The target was adenine phosphoribosyltransferase, the purine salvage enzyme that converts adenine to AMP. The site spanned strands, loops and part of a helix, mixing nonpolar patches with charged side chains.

Target sequence: MDLKQYVTTVENWPKEGITFRDITTIMDHGPAYKYATDQIVEYAKELGAEIVVGPEARGFIIGCPVAYALEIGFAPVRKPGKLPRKVISADYGLEYGKDTLTMHNDAIKPGQKVLICDDLLATGGTVEATVRLVEQLGGQVVGCAFLIELLELNGREKLGDLNIKTLIQY

The starting design was a 75-residue minibinder with four helices: VELTLDEMIEKLIEAEDEEEAKELYREFREYSSLSDYQREYLEAVFVLVMKALKNGESRESLRKSVDNVSHFFPQ

Modelled complex:
């Protein structure tokens, strides 16, 4: 299946002169969404993933179906103040701007094999911070999976030697 | 008066050197009116600008790269 054909182009949205590529048409097309999910499920099986981690909000949409299909758990990563109970934090952002991501301090067990899922690999800052959260808890990131990669942004470079799967490249 | 996202993007593209680009990005990141998507787009543009300045890319090439990635960020 060619997933690119399910990415809808919307002209003049949200305003005149803008061309937007809407990926929600992958998700609302059941066969395409299943195909995308199944590709990540097979990748996760090959890597022996024991839990899925995804940042809010679109990482949940990608990661939760994968965790369900594998009968393993899912742990959310969210902005500060969104998770109850004790959290750990990691900062990210280029140079002078820092944003923060949090995860429950008990979400990952030491040595646990973690798959990270998100919809888009752009600059790599979000996924790099997510890797640091997992590693702070003693987890092992066995792979990172994304629906889309924007190649010109070189986000893979932030991830070093980590195993990375992307389904669509632009 | 607070800049629009379009004005921020244009100023980043027109930056003459890395130091100017960094100063502009630091200022623009502080705008509380930016949505999460707009912050991601601003960051993506900053990465392309820094890459172009480091590699000596033309402004025309940079604008093409910005246009290519812009389609994935609600503005």
């Amino acid at each position: 299946m060619d997933l690119k054909q399910y990415v809808t182009t919307v002209e003049n949205w949200p305003k005149e002169g803008i061309t937007f590529r809407d990926i929600t048409t992958i998700m609302d097309h059941g066969p395409a969404y299943k195909y995308a999910t199944d590709q990540i499920v097979e990748y996760a099986k090959e890597l022996g993933a024991e839990i899925v981690v995804g940042p809010e909000a679109r990482g949940f949409i990608i990661g939760c179906p994968v965790a369900y299909a594998l009968e393993i758990g899912f742990a959310p990563v969210r902005k500060p103040g969104k998770l109850p109970r004790k959290v750990i934090s990691a900062d990210y952002g280029l140079e002078y701007g820092k944003d923060t991501l949090t995860m429950h301090n008990d979400a990952i067990k030491p040595g646990q094999k973690v798959l990270i899922c998100d919809d888009l690999l752009a600059t790599g800052g979000t996924v790099e911070a997510t890797v640091r959260l997992v590693e702070q808890l003693g987890g092992q990131v066995v792979g990172c999976a994304f629906l889309i990669e924007l190649l010109e942004l070189n986000g893979r470079e932030k991830l070093g030697d980590l195993n990375i799967k992307t389904l669509i490249q632009y | 008066v607070e800049l629009t996202l379009d004005e921020m993007i244009e100023k980043l593209i027109e930056a003459e050197d890395e130091e100017e680009a960094k100063e502009l990005y630091r200022e623009f990141r502080e705008y509380s009116s930016l949505s999460d998507y707009q912050r991601e787009y601003l960051e993506a543009v900053f990465v392309l600008v820094m890459k172009a300045l480091k590699n000596g890319e033309s402004r025309e090439s940079l604008r093409k790269s910005v246009d290519n990635v812009s389609h994935f960020f609600p503005q």

None of these binders was made or assayed, so structures and outcomes alike were computed rather than measured. At each step a script mutated the current lead, the best design up to that point. Mutated residues always belong to the binder, and their contact partners to the target.

The first step combined S65R, N68S and F73L. In helix 4, Ser65 and Asn68 had hydrogen-bonded to target Glu152, while Phe73 in the tail lay against Leu120 and Leu150. The variant was predicted to bind far less avidly than the starting design, which stayed the lead. Arg65 formed a salt bridge with Glu152, but Ser68 lost contact and Leu73 only grazed Leu120. Leucine may have been too small to cover that nonpolar patch.

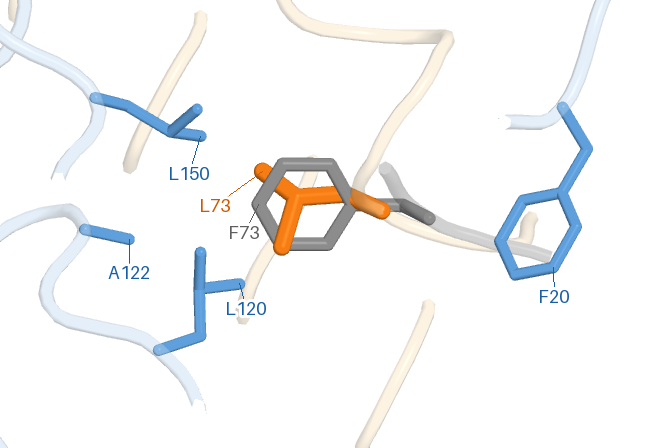
F73L beside target Phe20, Leu120, Ala122 and Leu150, with the old side chain gray, the new one orange and target residues blue. These views use one predicted model apiece and draw its polar contacts as dashes; only those that persist from model to model count as bonds in the text.

Next came E40M, E57R, E60A and H71E. Glu40 in helix 3 had paired with target Arg58, and His71 in helix 4 had hydrogen-bonded to the backbone of Thr19 and Arg21; the other two had no steady partner. I read the prediction as a gain for binding, and this variant became the current lead. Glu71 kept the backbone bond to Arg21 and added a salt bridge to it, Arg57 paired with Glu152, and Met40 and Ala60 made no lasting contact. Better charge matching may have helped, but no single mutation could be credited.

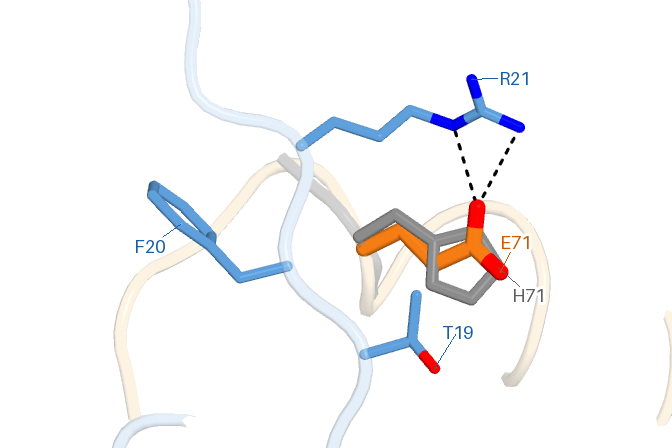
H71E with target Thr19, Phe20 and Arg21.

D6E, R29E, L48V and F72H followed. Asp6 had brushed target Lys15, Arg29 had bonded to the backbone of Leu94 and Glu95, Leu48 had rested on Glu152 and Leu153, and Phe72 had nestled among Arg21, Leu150 and Tyr170. Built from the current lead, the variant was computed to be much the weaker binder. It could not be placed reliably on the target, so blaming the charge reversal or the more polar ring would be conjecture.

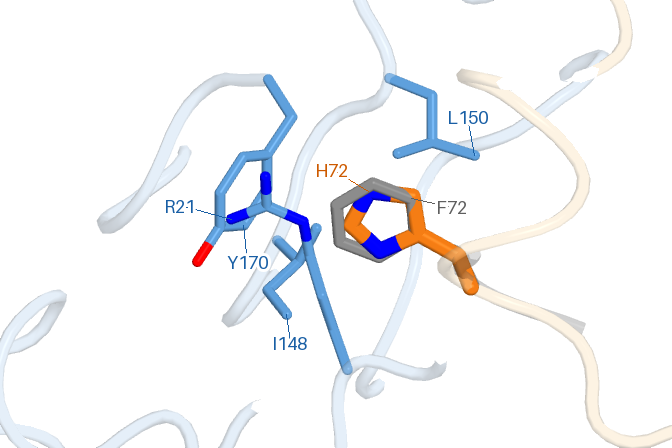
F72H with target Arg21, Ile148, Leu150 and Tyr170.

Another step made K11R, S35N, R57P and E71Q. Of the old residues, only Arg57 and Glu71 had engaged the target, with salt bridges to Glu152 and Arg21 respectively. The variant was expected to bind about as well as the current lead and was not kept. Pro57 lost contact, while Gln71 held Arg21 through backbone and side-chain hydrogen bonds. Neither salt bridge appeared essential.

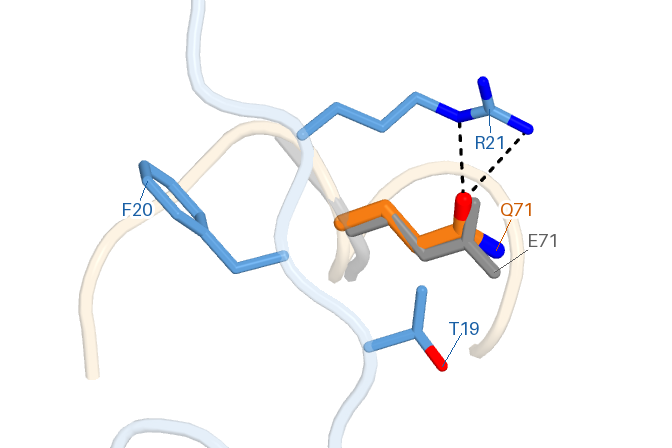
E71Q with target Thr19, Phe20 and Arg21.

R26N, D36N, E43N and V47T altered helices 2 and 3. Arg26 had paired with target Glu95 and Asp36 with Lys79; Glu43 had touched Leu94 and Thr123, and Val47 had touched Thr123 and Leu153. As I saw it, this was a large predicted loss, and the lead stood. Asn43 still hydrogen-bonded to Thr123 and Thr47 kept its neighbours, but both salt bridges vanished and packing on Leu94 and Glu95 thinned. Removing those charges together plausibly loosened the hold on the target's loops.

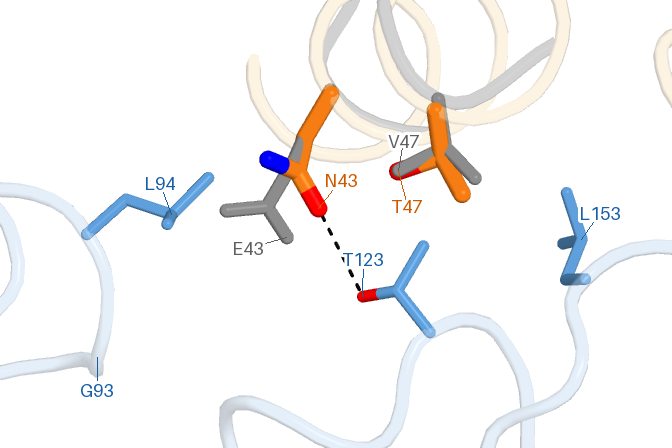
E43N and V47T with target Gly93, Leu94, Thr123 and Leu153.

R57M, S65K and E71I replaced two partners of target Glu152, Arg57 and Ser65, along with the glutamate facing Arg21. Derived from the current lead, this was a far weaker binder in the model and was dropped. Met57 lost contact, Lys65 formed a salt bridge with Glu152, and Ile71 kept the backbone bond. Since the bridges at binder positions 57 and 71 had seemed dispensable, I suspected that a long cation fitted poorly in place of Ser65.

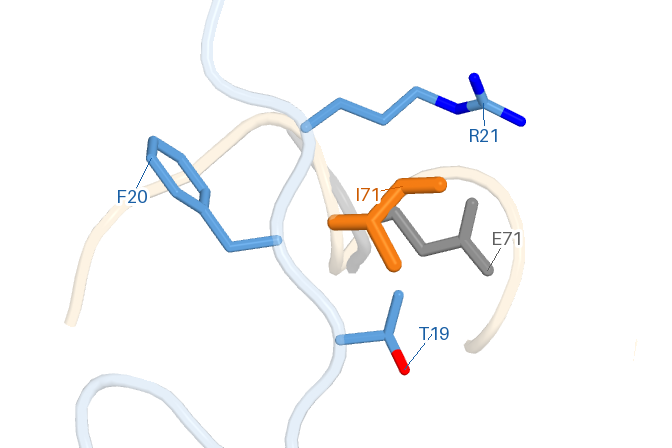
E71I with target Thr19, Phe20 and Arg21.

V69F, E71Y and P74F put aromatic rings near the binder's C-terminus. Val69 had contacted target Leu153, Glu71 had lain along Thr19 and Arg21, and Pro74 had rested on Phe20. The variant was predicted to bind far less avidly than the current lead and was discarded. Phe69 reached Leu150 and Glu152, but Tyr71 moved to Pro14 and Phe20, losing the backbone bond to Arg21, and Phe74 came free. The added bulk probably displaced this segment from the target strand.

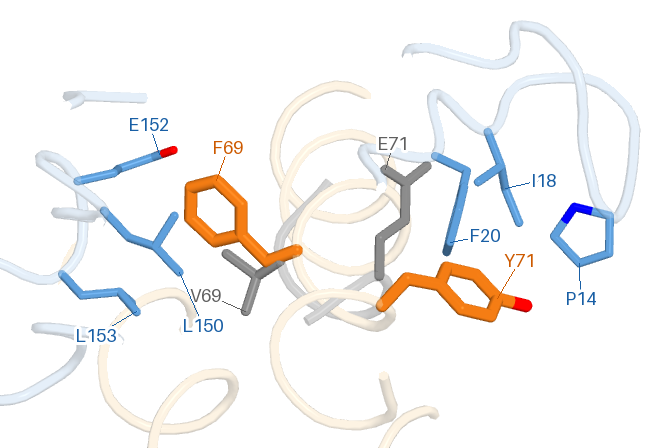
E71Y and V69F with target Pro14, Ile18, Phe20, Leu150, Glu152 and Leu153, the old binder overlaid on the new pose.

Then came E43Y, A44V and F73N. Glu43 had hydrogen-bonded to target Thr123, Ala44 had sat against Leu153, and Phe73 had covered Leu120 and Leu150. To my eye the computed result was a heavy loss for binding, leaving the lead unchanged. No trustworthy arrangement of the complex emerged. Crowding along helix 3 and a polar amide facing leucines were both possible causes.

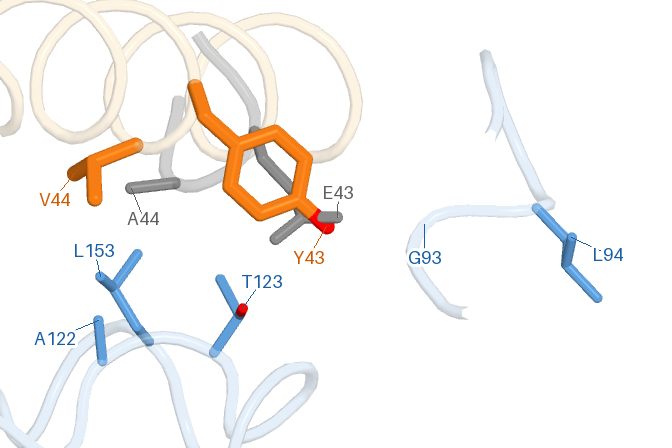
E43Y and A44V with target Gly93, Leu94, Ala122, Thr123 and Leu153.

The next step introduced Y25W, R26D, Y37I and F73W. Tyr25 had leaned on target Leu94 and Glu95, Arg26 had paired with Glu95, Tyr37 had bonded to Arg58, and Phe73 had covered its two leucines. Made from the current lead, the variant was modelled as much the weaker binder and set aside. Trp73 added Ala122, but Trp25 kept only Leu94, and Asp26 and Ile37 had no partners. Placing an acid near Glu95 may have destabilized helix 2's contacts with that loop.

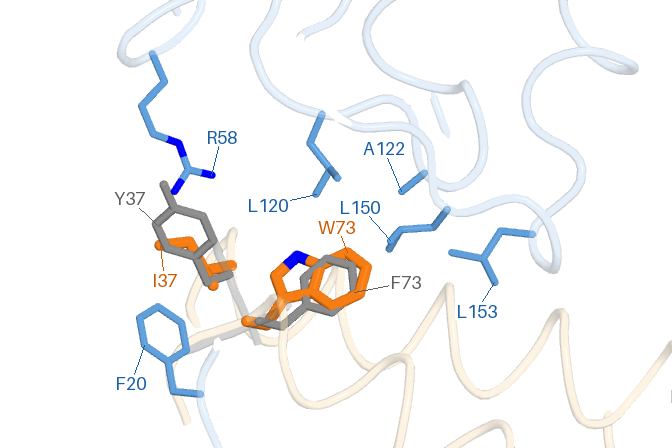
F73W and Y37I with target Phe20, Arg58, Leu120, Ala122, Leu150 and Leu153.

R29L, F46W and F72Y were tried together. Arg29 and Phe46 had both engaged target Leu94 and Glu95, and Phe72 had sat among Arg21, Leu150 and Tyr170. The variant was expected to bind much less avidly than the current lead, which remained. Both new rings kept those neighbours, with Tyr72 adding a hydrogen bond to Arg21. Leu29 shifted to Tyr96 and Lys98, and binder Arg26 lost its bridge to Glu95. Leucine's side chain cannot hydrogen-bond to the loop backbone, which may explain part of the cost.

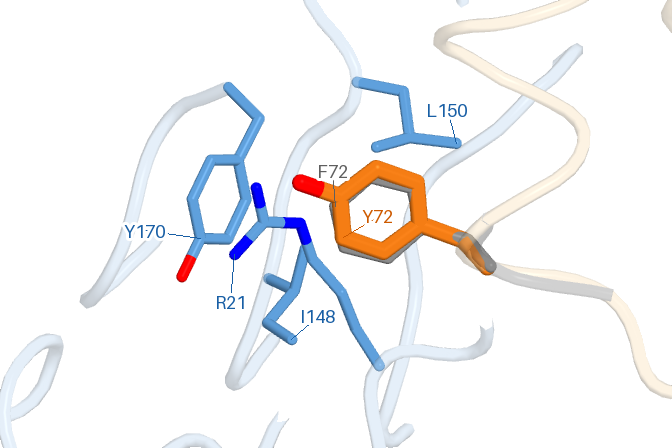
F72Y with target Arg21, Ile148, Leu150 and Tyr170.

E43D, L48F and Q75R came next. Glu43 had spanned target Leu94 and Thr123, Leu48 had met Glu152 and Leu153, and Gln75 had skimmed Pro14 and Ile18. I took the prediction as a large loss, and the mutations were not retained. Phe48 and Arg75 kept the same partners, whereas Asp43 lost Thr123 and helix 2's contacts rearranged. Aspartate was perhaps too short to span the gap.

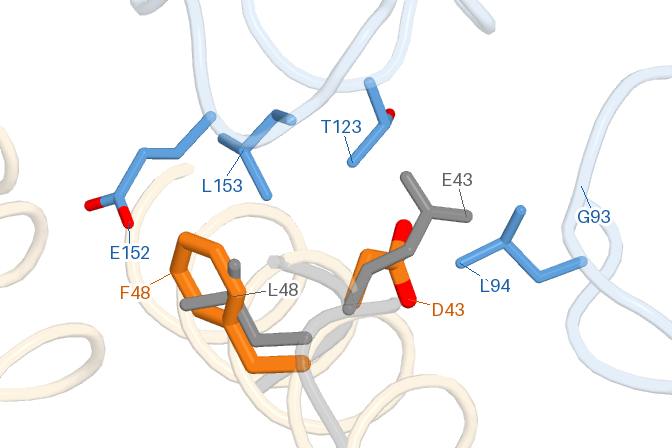
E43D and L48F with target Gly93, Leu94, Thr123, Glu152 and Leu153.

A further step made A44S, F46V, K51Q and F72R. Ala44 had touched target Leu153, Phe46 had covered Leu94 and Glu95, Lys51 had hydrogen-bonded to Asn154 and the Glu152 backbone, and Phe72 had lain beside Arg21. Built on the current lead, it was by far the weaker predicted binder and went no further. The binder shifted: Ser44 kept Leu153, but Val46 lost Glu95 and Gln51 scarcely reached its partners. Arg72 stayed beside Arg21, where like charges may have repelled.

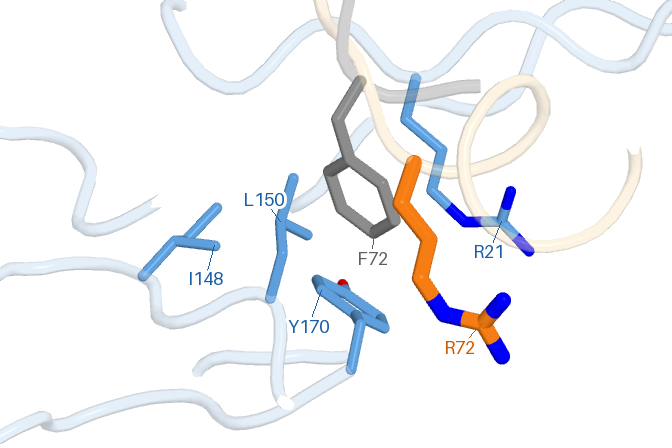
F72R with target Arg21, Ile148, Leu150 and Tyr170.

R29F, F46Y and F72M revisited Arg29 and Phe46, both on target Leu94 and Glu95, and Phe72, by Leu150 and Tyr170. The variant was computed to bind less avidly than the current lead and was passed over. Phe29 touched only Gly97 and Tyr46 only Leu94, while Met72 kept the ring's partners and added Ile148. Lost hydrogen bonds to the loop probably hurt, though nonpolar methionine may have made this setback milder than those involving other replacements of Phe72.

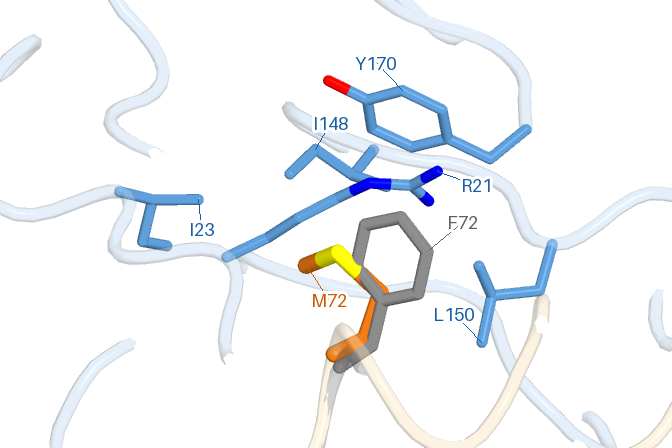
F72M with target Arg21, Ile23, Ile148, Leu150 and Tyr170.

D36W, Y37E and F73D followed. Asp36 had paired with target Lys79, Tyr37 had bonded to Arg58, and Phe73 had lain on Leu120 and Leu150. In my reading this was a severe predicted loss, so the lead held. Trp36 spread over Lys79, Tyr92, Asp99 and Leu101, and Glu37 took over the Lys79 bridge, but Asp73 made no contact. The new packing apparently could not offset putting a carboxylate by a nonpolar patch.

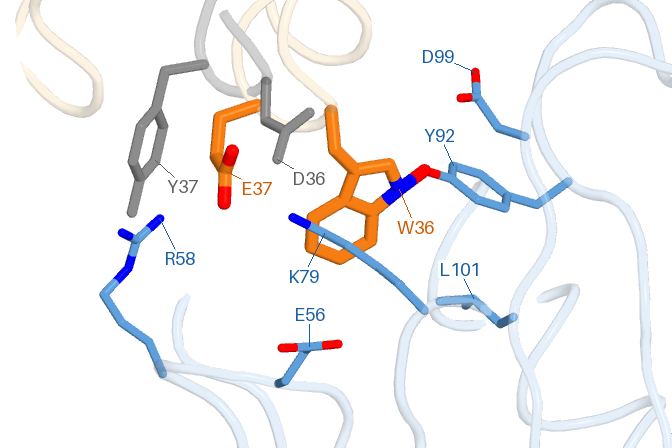
D36W and Y37E with target Glu56, Arg58, Lys79, Tyr92, Asp99 and Leu101.

Y37F, R57K and E71L changed residues that had made polar contacts with target Arg58, Glu152 and Arg21 respectively. Derived from the current lead, the variant was modelled as neither stronger nor weaker and was not adopted. Phe37 still rested on Arg58, Lys57 preserved the salt bridge, and Leu71 kept its packing and backbone bond. This suggested that backbone pairing mattered more than charge at binder position 71.

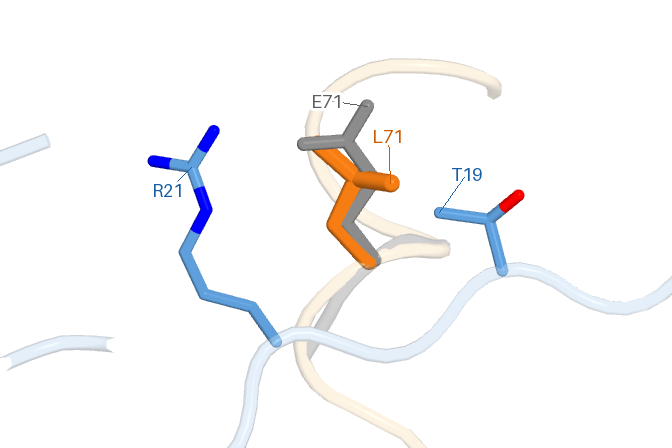
E71L with target Thr19 and Arg21.

Another step brought E30D, Y37D and K64Q. Only Tyr37, early in helix 3, had a steady partner, target Arg58. The variant was predicted to bind more avidly than the current lead and replaced it. None of the new side chains held the target, but in the binder's tail Phe73 gained Ala122 and Gln75 settled onto Ile18. The Arg58 contact seemed expendable, though the contacts did not clearly explain the gain.

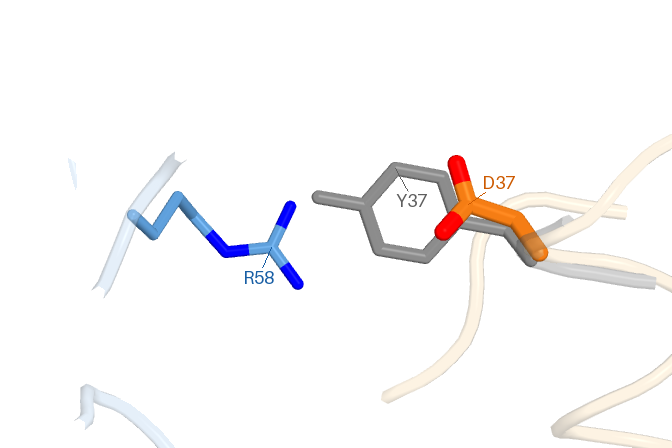
Y37D with target Arg58.

V1Q, D67K and S70G altered the N-terminus and helix 4. Val1 and Asp67 had no steady partners, and Ser70 had only grazed target Thr19. The way I saw it, this was a predicted gain for binding, and the variant became the current lead. The new residues were no more engaged than the old. Elsewhere, binder Glu43 gained a hydrogen bond to the Leu94 backbone and Phe73 lost Ala122, leaving the cause unclear.

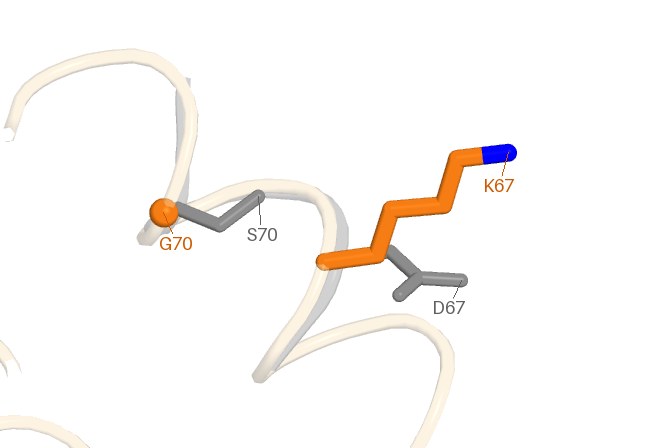
S70G and D67K, with no target residue close enough to draw.

That design was the best overall, with a confidently modelled interface and far better predicted binding than the start. It carried V1Q, E30D, Y37D, E40M, E57R, E60A, K64Q, D67K, S70G and H71E.

Final sequence: QELTLDEMIEKLIEAEDEEEAKELYREFRDYSSLSDDQRMYLEAVFVLVMKALKNGRSRASLRQSVKNVGEFFPQ

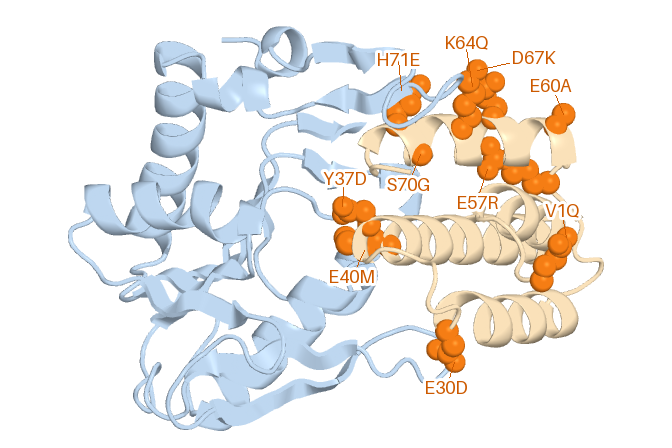
The final complex, with the target pale blue, the binder pale orange and side chains that differ from the start as orange spheres.

Because mutations always came in groups, the preferences at single positions remained inferences. The predictions favored phenylalanine at binder positions 72 and 73, covering target Leu120, Ile148, Leu150 and Tyr170, followed by Pro74 against Trp13 and Phe20. Position 71 accepted glutamate, glutamine or leucine, each keeping the backbone bond to target Arg21. Around target Leu153 they favored the binder's aliphatic Ala44, Val47, Leu48 and Val69, with Lys51 and a small Ser65 hydrogen-bonding to Glu152.

At the target's Leu94 and Glu95, the predictions favored aromatic packing from binder Tyr25 and Phe46, arginines at 26 and 29, and a glutamate at 43 long enough to reach Thr123 as well. Binder Asp36 supplied a countercharge for target Lys79, while positions 37 and 57 tolerated change. The predictions argued against polar or charged replacements at 72 and 73, long cations at 65, extra bulk around target Leu153 or in the binder's tail, and removal of the helix 2 arginines, even when such variants gained contacts elsewhere.